The starting design was a 126-residue nanobody directed at a DUF4180 domain-containing protein from Hyphomicrobiales.

Target sequence: MPDLVFDPDGPIIARDGDVNDFISAGWDAGADRLVIPVSRLAPEFFKLSTGLAGAVLQKCTNYNFRVAIVGDIAVHTDKSGPLRDFVYESNKRGDVRFVASMGEL

Starting nanobody: EVQLVESGGGLVQAGDSLRLSCTASGRTDDIQGMAWFRQAPGKEREFVSVILTEIRPTDYADSVRGRFSISADSAKNTVYLQMNSLKPEDTAVYYCAVMTGFPRRGSISEKDASHWGQGTQVTVSS

Nothing was measured in the lab: all structures were computed, and each effect was judged from a model's assessment of the interface. Residues are numbered sequentially along each chain, not by an antibody scheme.

The nanobody sat on a mostly helical patch of the target. In CDR2, L52 lay against target W27 and Y63, I55 against N20, I23 and Y63, and P57 against W27. Binder E54 formed a salt bridge with K59, and the T58 backbone hydrogen-bonded to W27.

In CDR3, F102 rested on target N62 and Y63, with its backbone hydrogen-bonded to N64. Binder R104 touched and hydrogen-bonded to N64, while R105 leaned on W27 and hydrogen-bonded to the backbone of W27 and D28. This design was the first lead, and all replacements below are in the binder.

## Step 1: positions 32, 59, 102 and 104

With Q32K, D59S, F102D and R104H, the nanobody was predicted to bind worse than the current lead. The model could not place it reliably. Q32 and D59 had only grazed the target, so likelier causes were the exchange of a ring for a small charged group against target Y63, or the shorter reach of histidine toward N64.

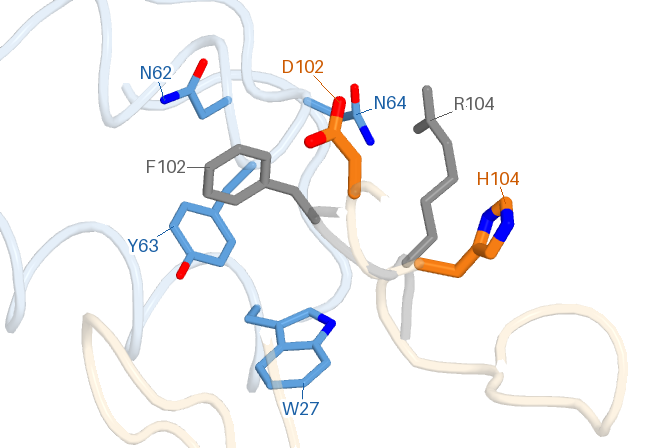
F102D and R104H near target W27, N62, Y63 and N64, with old side chains gray, new ones orange and target residues blue. In every panel, a dashed line is a polar contact in that particular model; the text counts only contacts that most of the models share.

## Step 2: positions 52, 55, 102 and 105

L52V, I55Y, F102A and R105Y together were predicted to diminish binding. No dependable pose emerged. Valine and alanine offered less surface to target Y63, tyrosine may have crowded the space of I55, and the arginine that bonded to the target backbone was gone. These effects could not be separated.

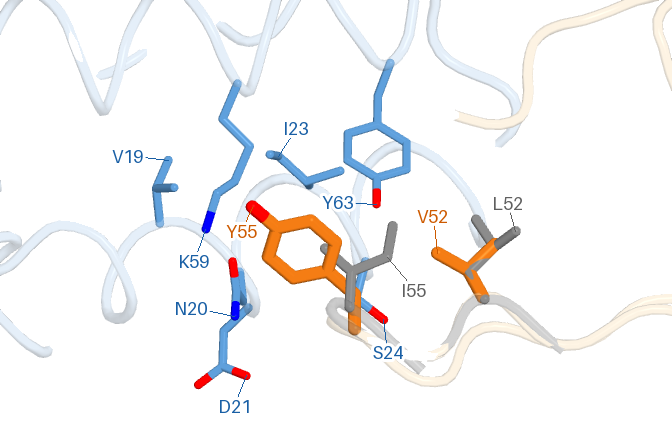
I55Y and L52V, overlaid on the earlier pose, near target N20, I23, K59 and Y63.

## Step 3: positions 54, 55, 102 and 104

Predicted affinity was lower with E54K, I55Q, F102I and R104K. The docking was again uncertain. Lysine at 54 would face target K59 with a like charge, and glutamine would bring a polar group beside I23 and Y63. Either was a plausible cost, though CDR3 had changed too.

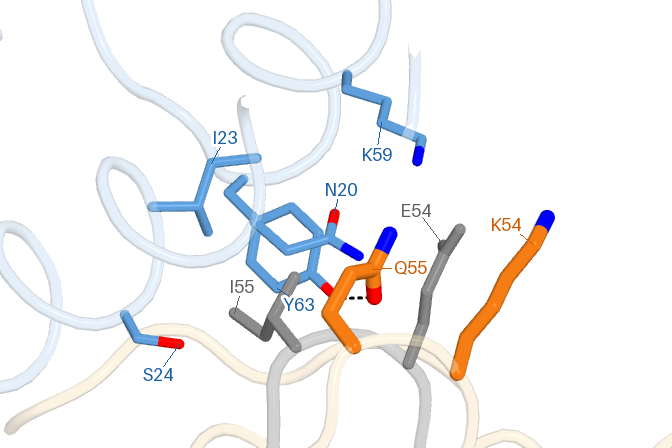
I55Q and E54K near target N20, I23, K59 and Y63.

## Step 4: position 58

T58A left predicted affinity about the same. The hydrogen bond to target W27 came from the backbone, and alanine made it just as threonine had. The replacement was not kept.

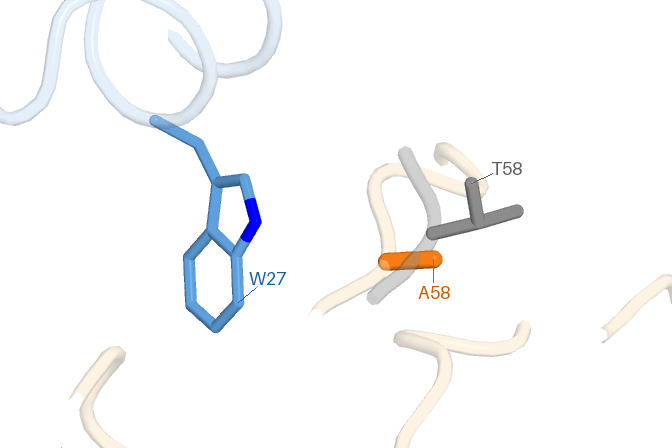
T58A beside target W27.

## Step 5: positions 102 and 105

The variant with F102Y and R105G was predicted to bind worse. It had no convincing placement on the target. Tyrosine preserved the ring at 102, whereas glycine removed the whole side chain that had lain along target W27 and reached the backbone there, making R105G the stronger suspect.

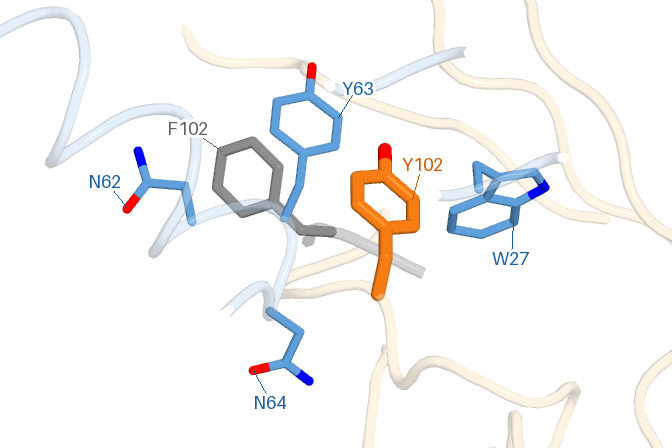
F102Y near target W27, N62, Y63 and N64.

## Step 6: position 104

R104L alone was predicted to diminish binding. The model no longer settled on a pose. Leucine has no side-chain group to hydrogen-bond with target N64, which suggested that this polar loop residue suited the long, polar arginine.

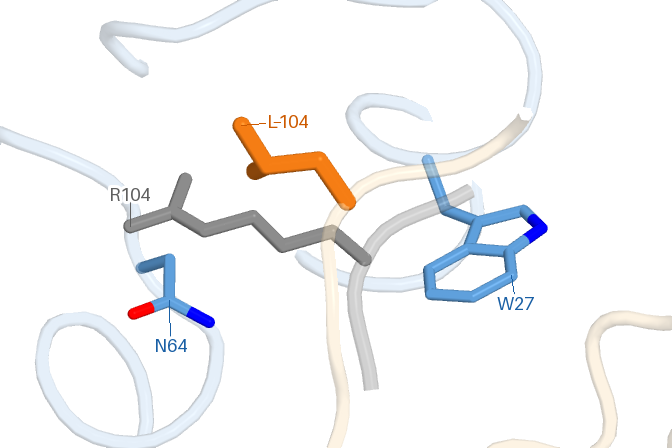
R104L, overlaid on the earlier pose, near target W27 and N64.

## Step 7: position 54

Predicted affinity was lower with E54T. The complex could not be modelled with confidence. Threonine is short and uncharged, so the likely cause was loss of the salt bridge to target K59. The starting design remained the current lead.

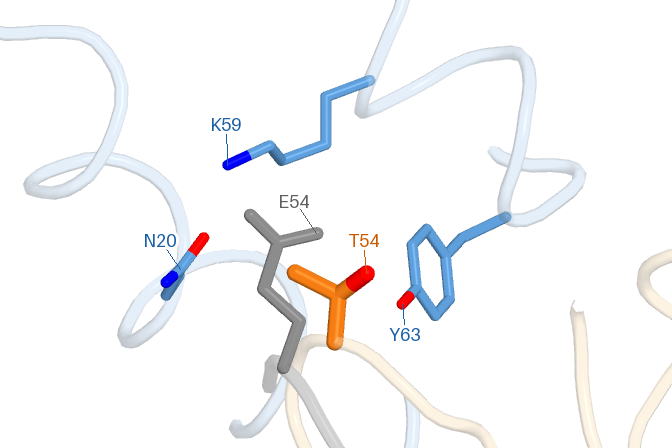
E54T near target N20, K59 and Y63.

## Step 8: positions 56 and 102

With R56G and F102Y, the nanobody was predicted to bind far better. Y102 kept the ring contacts with target N62 and Y63 and the backbone bond to N64, and added a hydrogen bond to N62, as its hydroxyl allows. Binder E54 also came to rest against Y63.

Position 56 made no lasting contact before or after, but glycine may have let CDR2 bend more comfortably. Neither replacement was tried alone, so the gain belonged to the pair. This variant became the current lead.

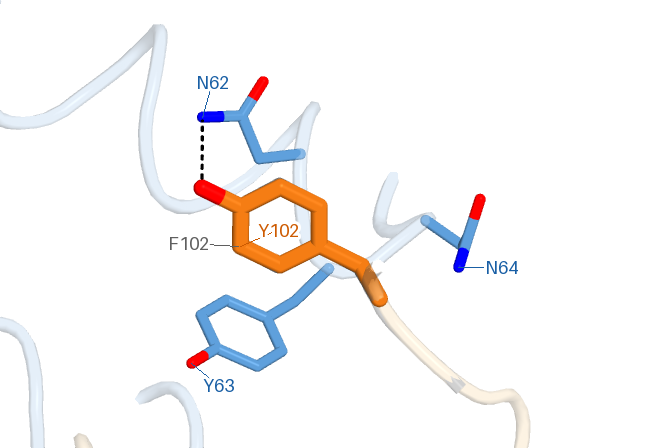
F102Y beside target N62, Y63 and N64.

## Step 9: positions 50, 57, 58 and 102

V50L, P57L, T58E and Y102V made little difference to predicted affinity. V102 still touched target Y63 and bonded to N64 through its backbone, but lost N62. L57 covered S24 and W27 as proline had.

Around target W27, binder L50 gained contact and D59 a hydrogen bond, while L52 lost contact and both position 58 and R105 lost their bonds to it. Gains and losses may have cancelled, and the set was not kept.

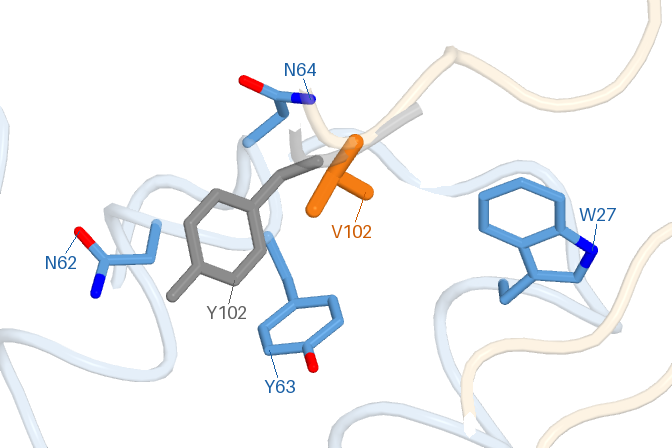
Y102V near target W27, N62, Y63 and N64.

## Step 10: position 58

T58A, now made on the step 8 design, was predicted to boost binding. The backbone bond to target W27 persisted. Binder I55 gained contact with S24, while E54 lost its contact and hydrogen bond with Y63.

The smaller side chain may have let CDR2 settle differently. Since the same replacement had been neutral in step 4, its benefit apparently depended on the surrounding sequence. The variant became the current lead.

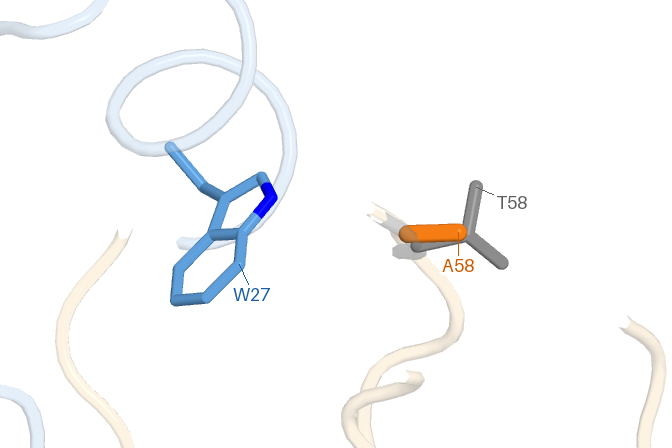
T58A next to target W27.

## Step 11: positions 33, 57, 113 and 114

Predicted affinity was higher with G33A, P57A, A113V and S114D. A57 stayed against target W27 but no longer reached S24, and the other positions had no consistent target contact in either form. The contacts did not explain the gain, which might have come from loop shape. All four were carried into the current lead.

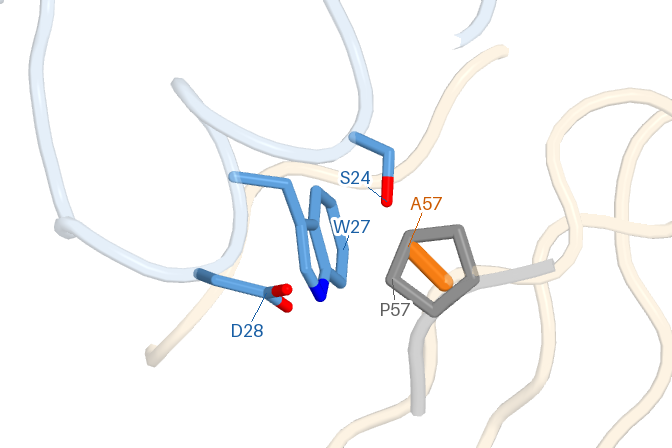
P57A near target S24, W27 and D28.

## Step 12: positions 54, 55, 58 and 104

The combination of E54L, I55F, A58I and R104H was predicted to bind far worse. No trustworthy pose remained. Leucine could not pair with target K59, and histidine displaced the arginine beside N64, altering two positions that had been sensitive on their own. Phenylalanine may also have been too bulky for the spot among N20, I23, S24 and Y63.

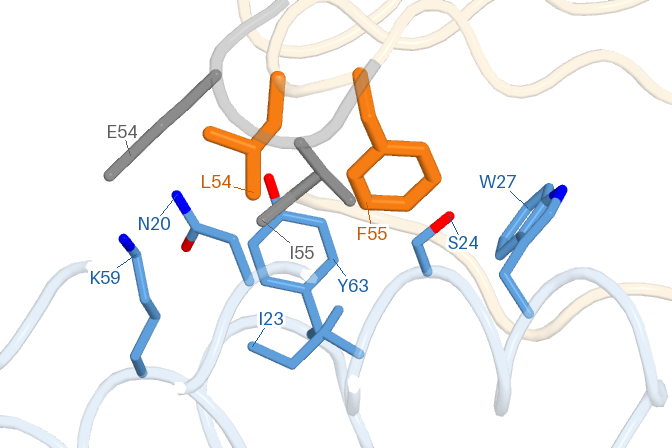
I55F and E54L near target N20, I23, S24, K59 and Y63.

## Step 13: positions 109 and 111

S109T and K111S left predicted binding essentially unchanged. Both lay in a stretch of CDR3 that did not engage the target before or after. They were not kept.

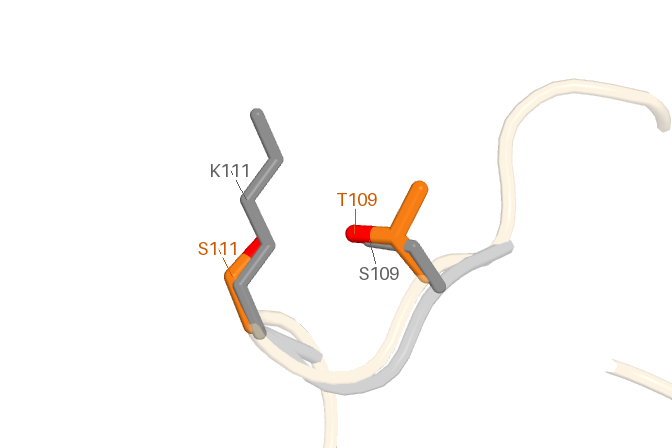
S109T and K111S, with no target residue close enough to draw.

## Step 14: positions 50, 59, 103 and 104

Predicted affinity was far lower with V50A, D59Y, P103S and R104Y. The model could not dock the variant with any certainty. D59 had rested against target W27, with V50 and P103 brushing it, so the set disturbed the surroundings of that ring. It also removed R104 from N64, and no single cause could be identified.

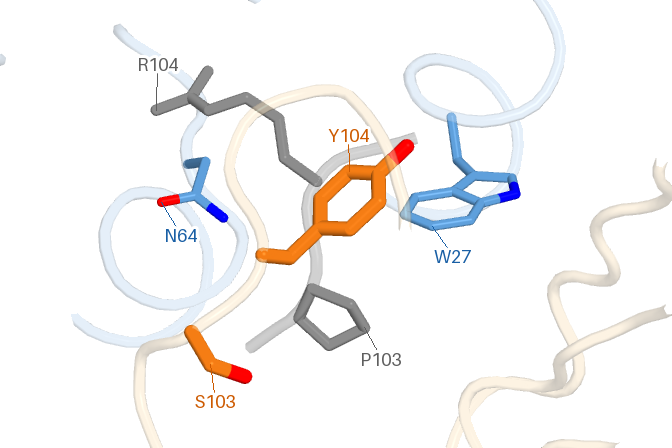
R104Y and P103S, overlaid on the earlier pose, near target W27 and N64.

## Step 15: position 99

With M99I, the nanobody was predicted to bind about as well as the current lead. Neither side chain held a contact with the target. A hydrogen bond appeared between binder E54 and target N20 without evident benefit, and the lead stood.

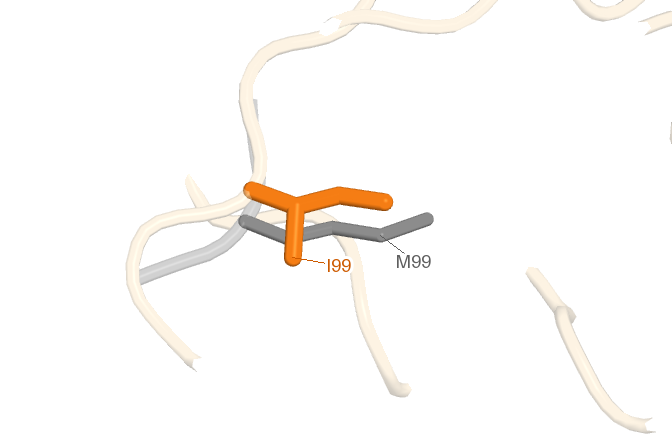
M99I, with no target residue near enough to show.

## Step 16: position 108

I108V had no clear effect on predicted affinity. It trimmed a methyl group from a CDR3 residue outside the interface, and was not adopted.

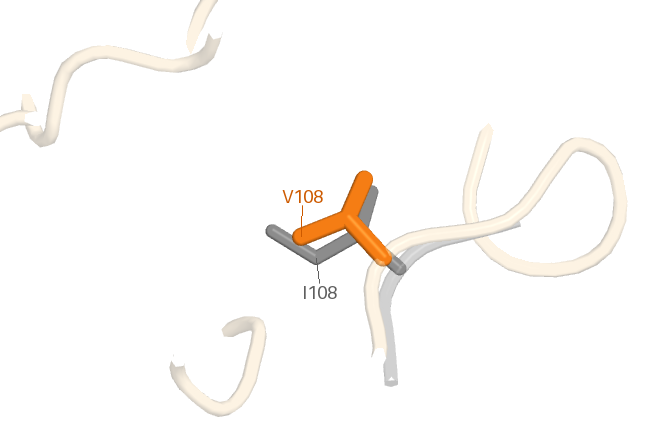
I108V, with no target residue within drawing range.

## Step 17: position 32

Predicted binding held level with Q32N. The shorter amide in CDR1 gave up a faint contact with target Y63, which apparently mattered little. The current lead kept Q32.

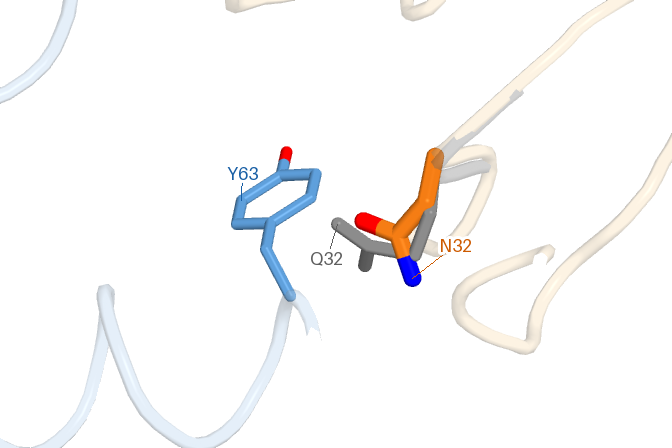
Q32N near target Y63.

## Step 18: positions 57 and 102

A57V and Y102T were predicted to diminish binding. V57 reached target S24 as well as W27, but T102 touched only Y63, losing N62 and the backbone bond to N64. Binder R104 left N64 for the backbone of G30, and A58 and R105 lost their bonds to W27.

New contacts from V50 and P103 to W27 evidently did not compensate. Valine at 102 had kept the N64 bond in step 9, so the wider rearrangement may have mattered more than loss of the ring itself. The pair was not kept.

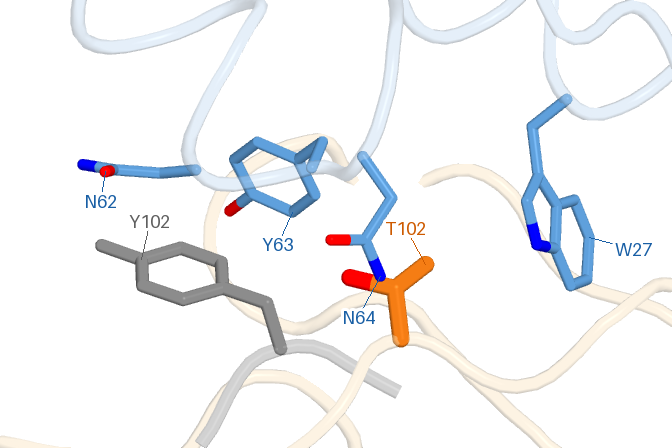
Y102T near target W27, N62, Y63 and N64.

## The final design

The best design overall came from step 11 and carried G33A, R56G, P57A, T58A, F102Y, A113V and S114D. It was predicted to bind far better than the start, with a confidently modelled interface.

Final nanobody: EVQLVESGGGLVQAGDSLRLSCTASGRTDDIQAMAWFRQAPGKEREFVSVILTEIGAADYADSVRGRFSISADSAKNTVYLQMNSLKPEDTAVYYCAVMTGYPRRGSISEKDVDHWGQGTQVTVSS

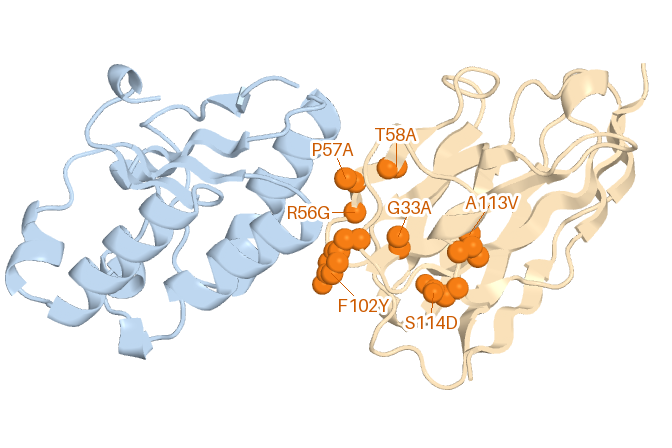
The whole final complex, with the target pale blue, the binder pale orange and side chains that differ from the start as orange spheres.

## What the target wanted

The predictions favored a binder that surrounded target W27 and Y63 and secured the polar residues nearby. The clearest preferences were for glutamate at binder position 54, opposite K59, and arginine at 104, beside N64. Single replacements at either were predicted to diminish binding.

Aliphatic L52 and I55 covered the hydrophobic surface, with A57 and D59 against W27 and R105 reaching the backbone of W27 and D28. Changes at 52, 55 and 105 always accompanied lower predicted affinity, but were never tested alone.

Position 58 bonded through its backbone, and alanine was favored there once G56 and Y102 were present. Tyrosine at 102 offered both a ring for Y63 and a hydrogen bond to N62, although valine was tolerated in one combination.

The predictions argued against removing or reversing the charge at 54, replacing R104, or changing several of the main contacts at once. The replacements at 99, 108, 109 and 111, and Q32N at the edge of the site, made little predicted difference.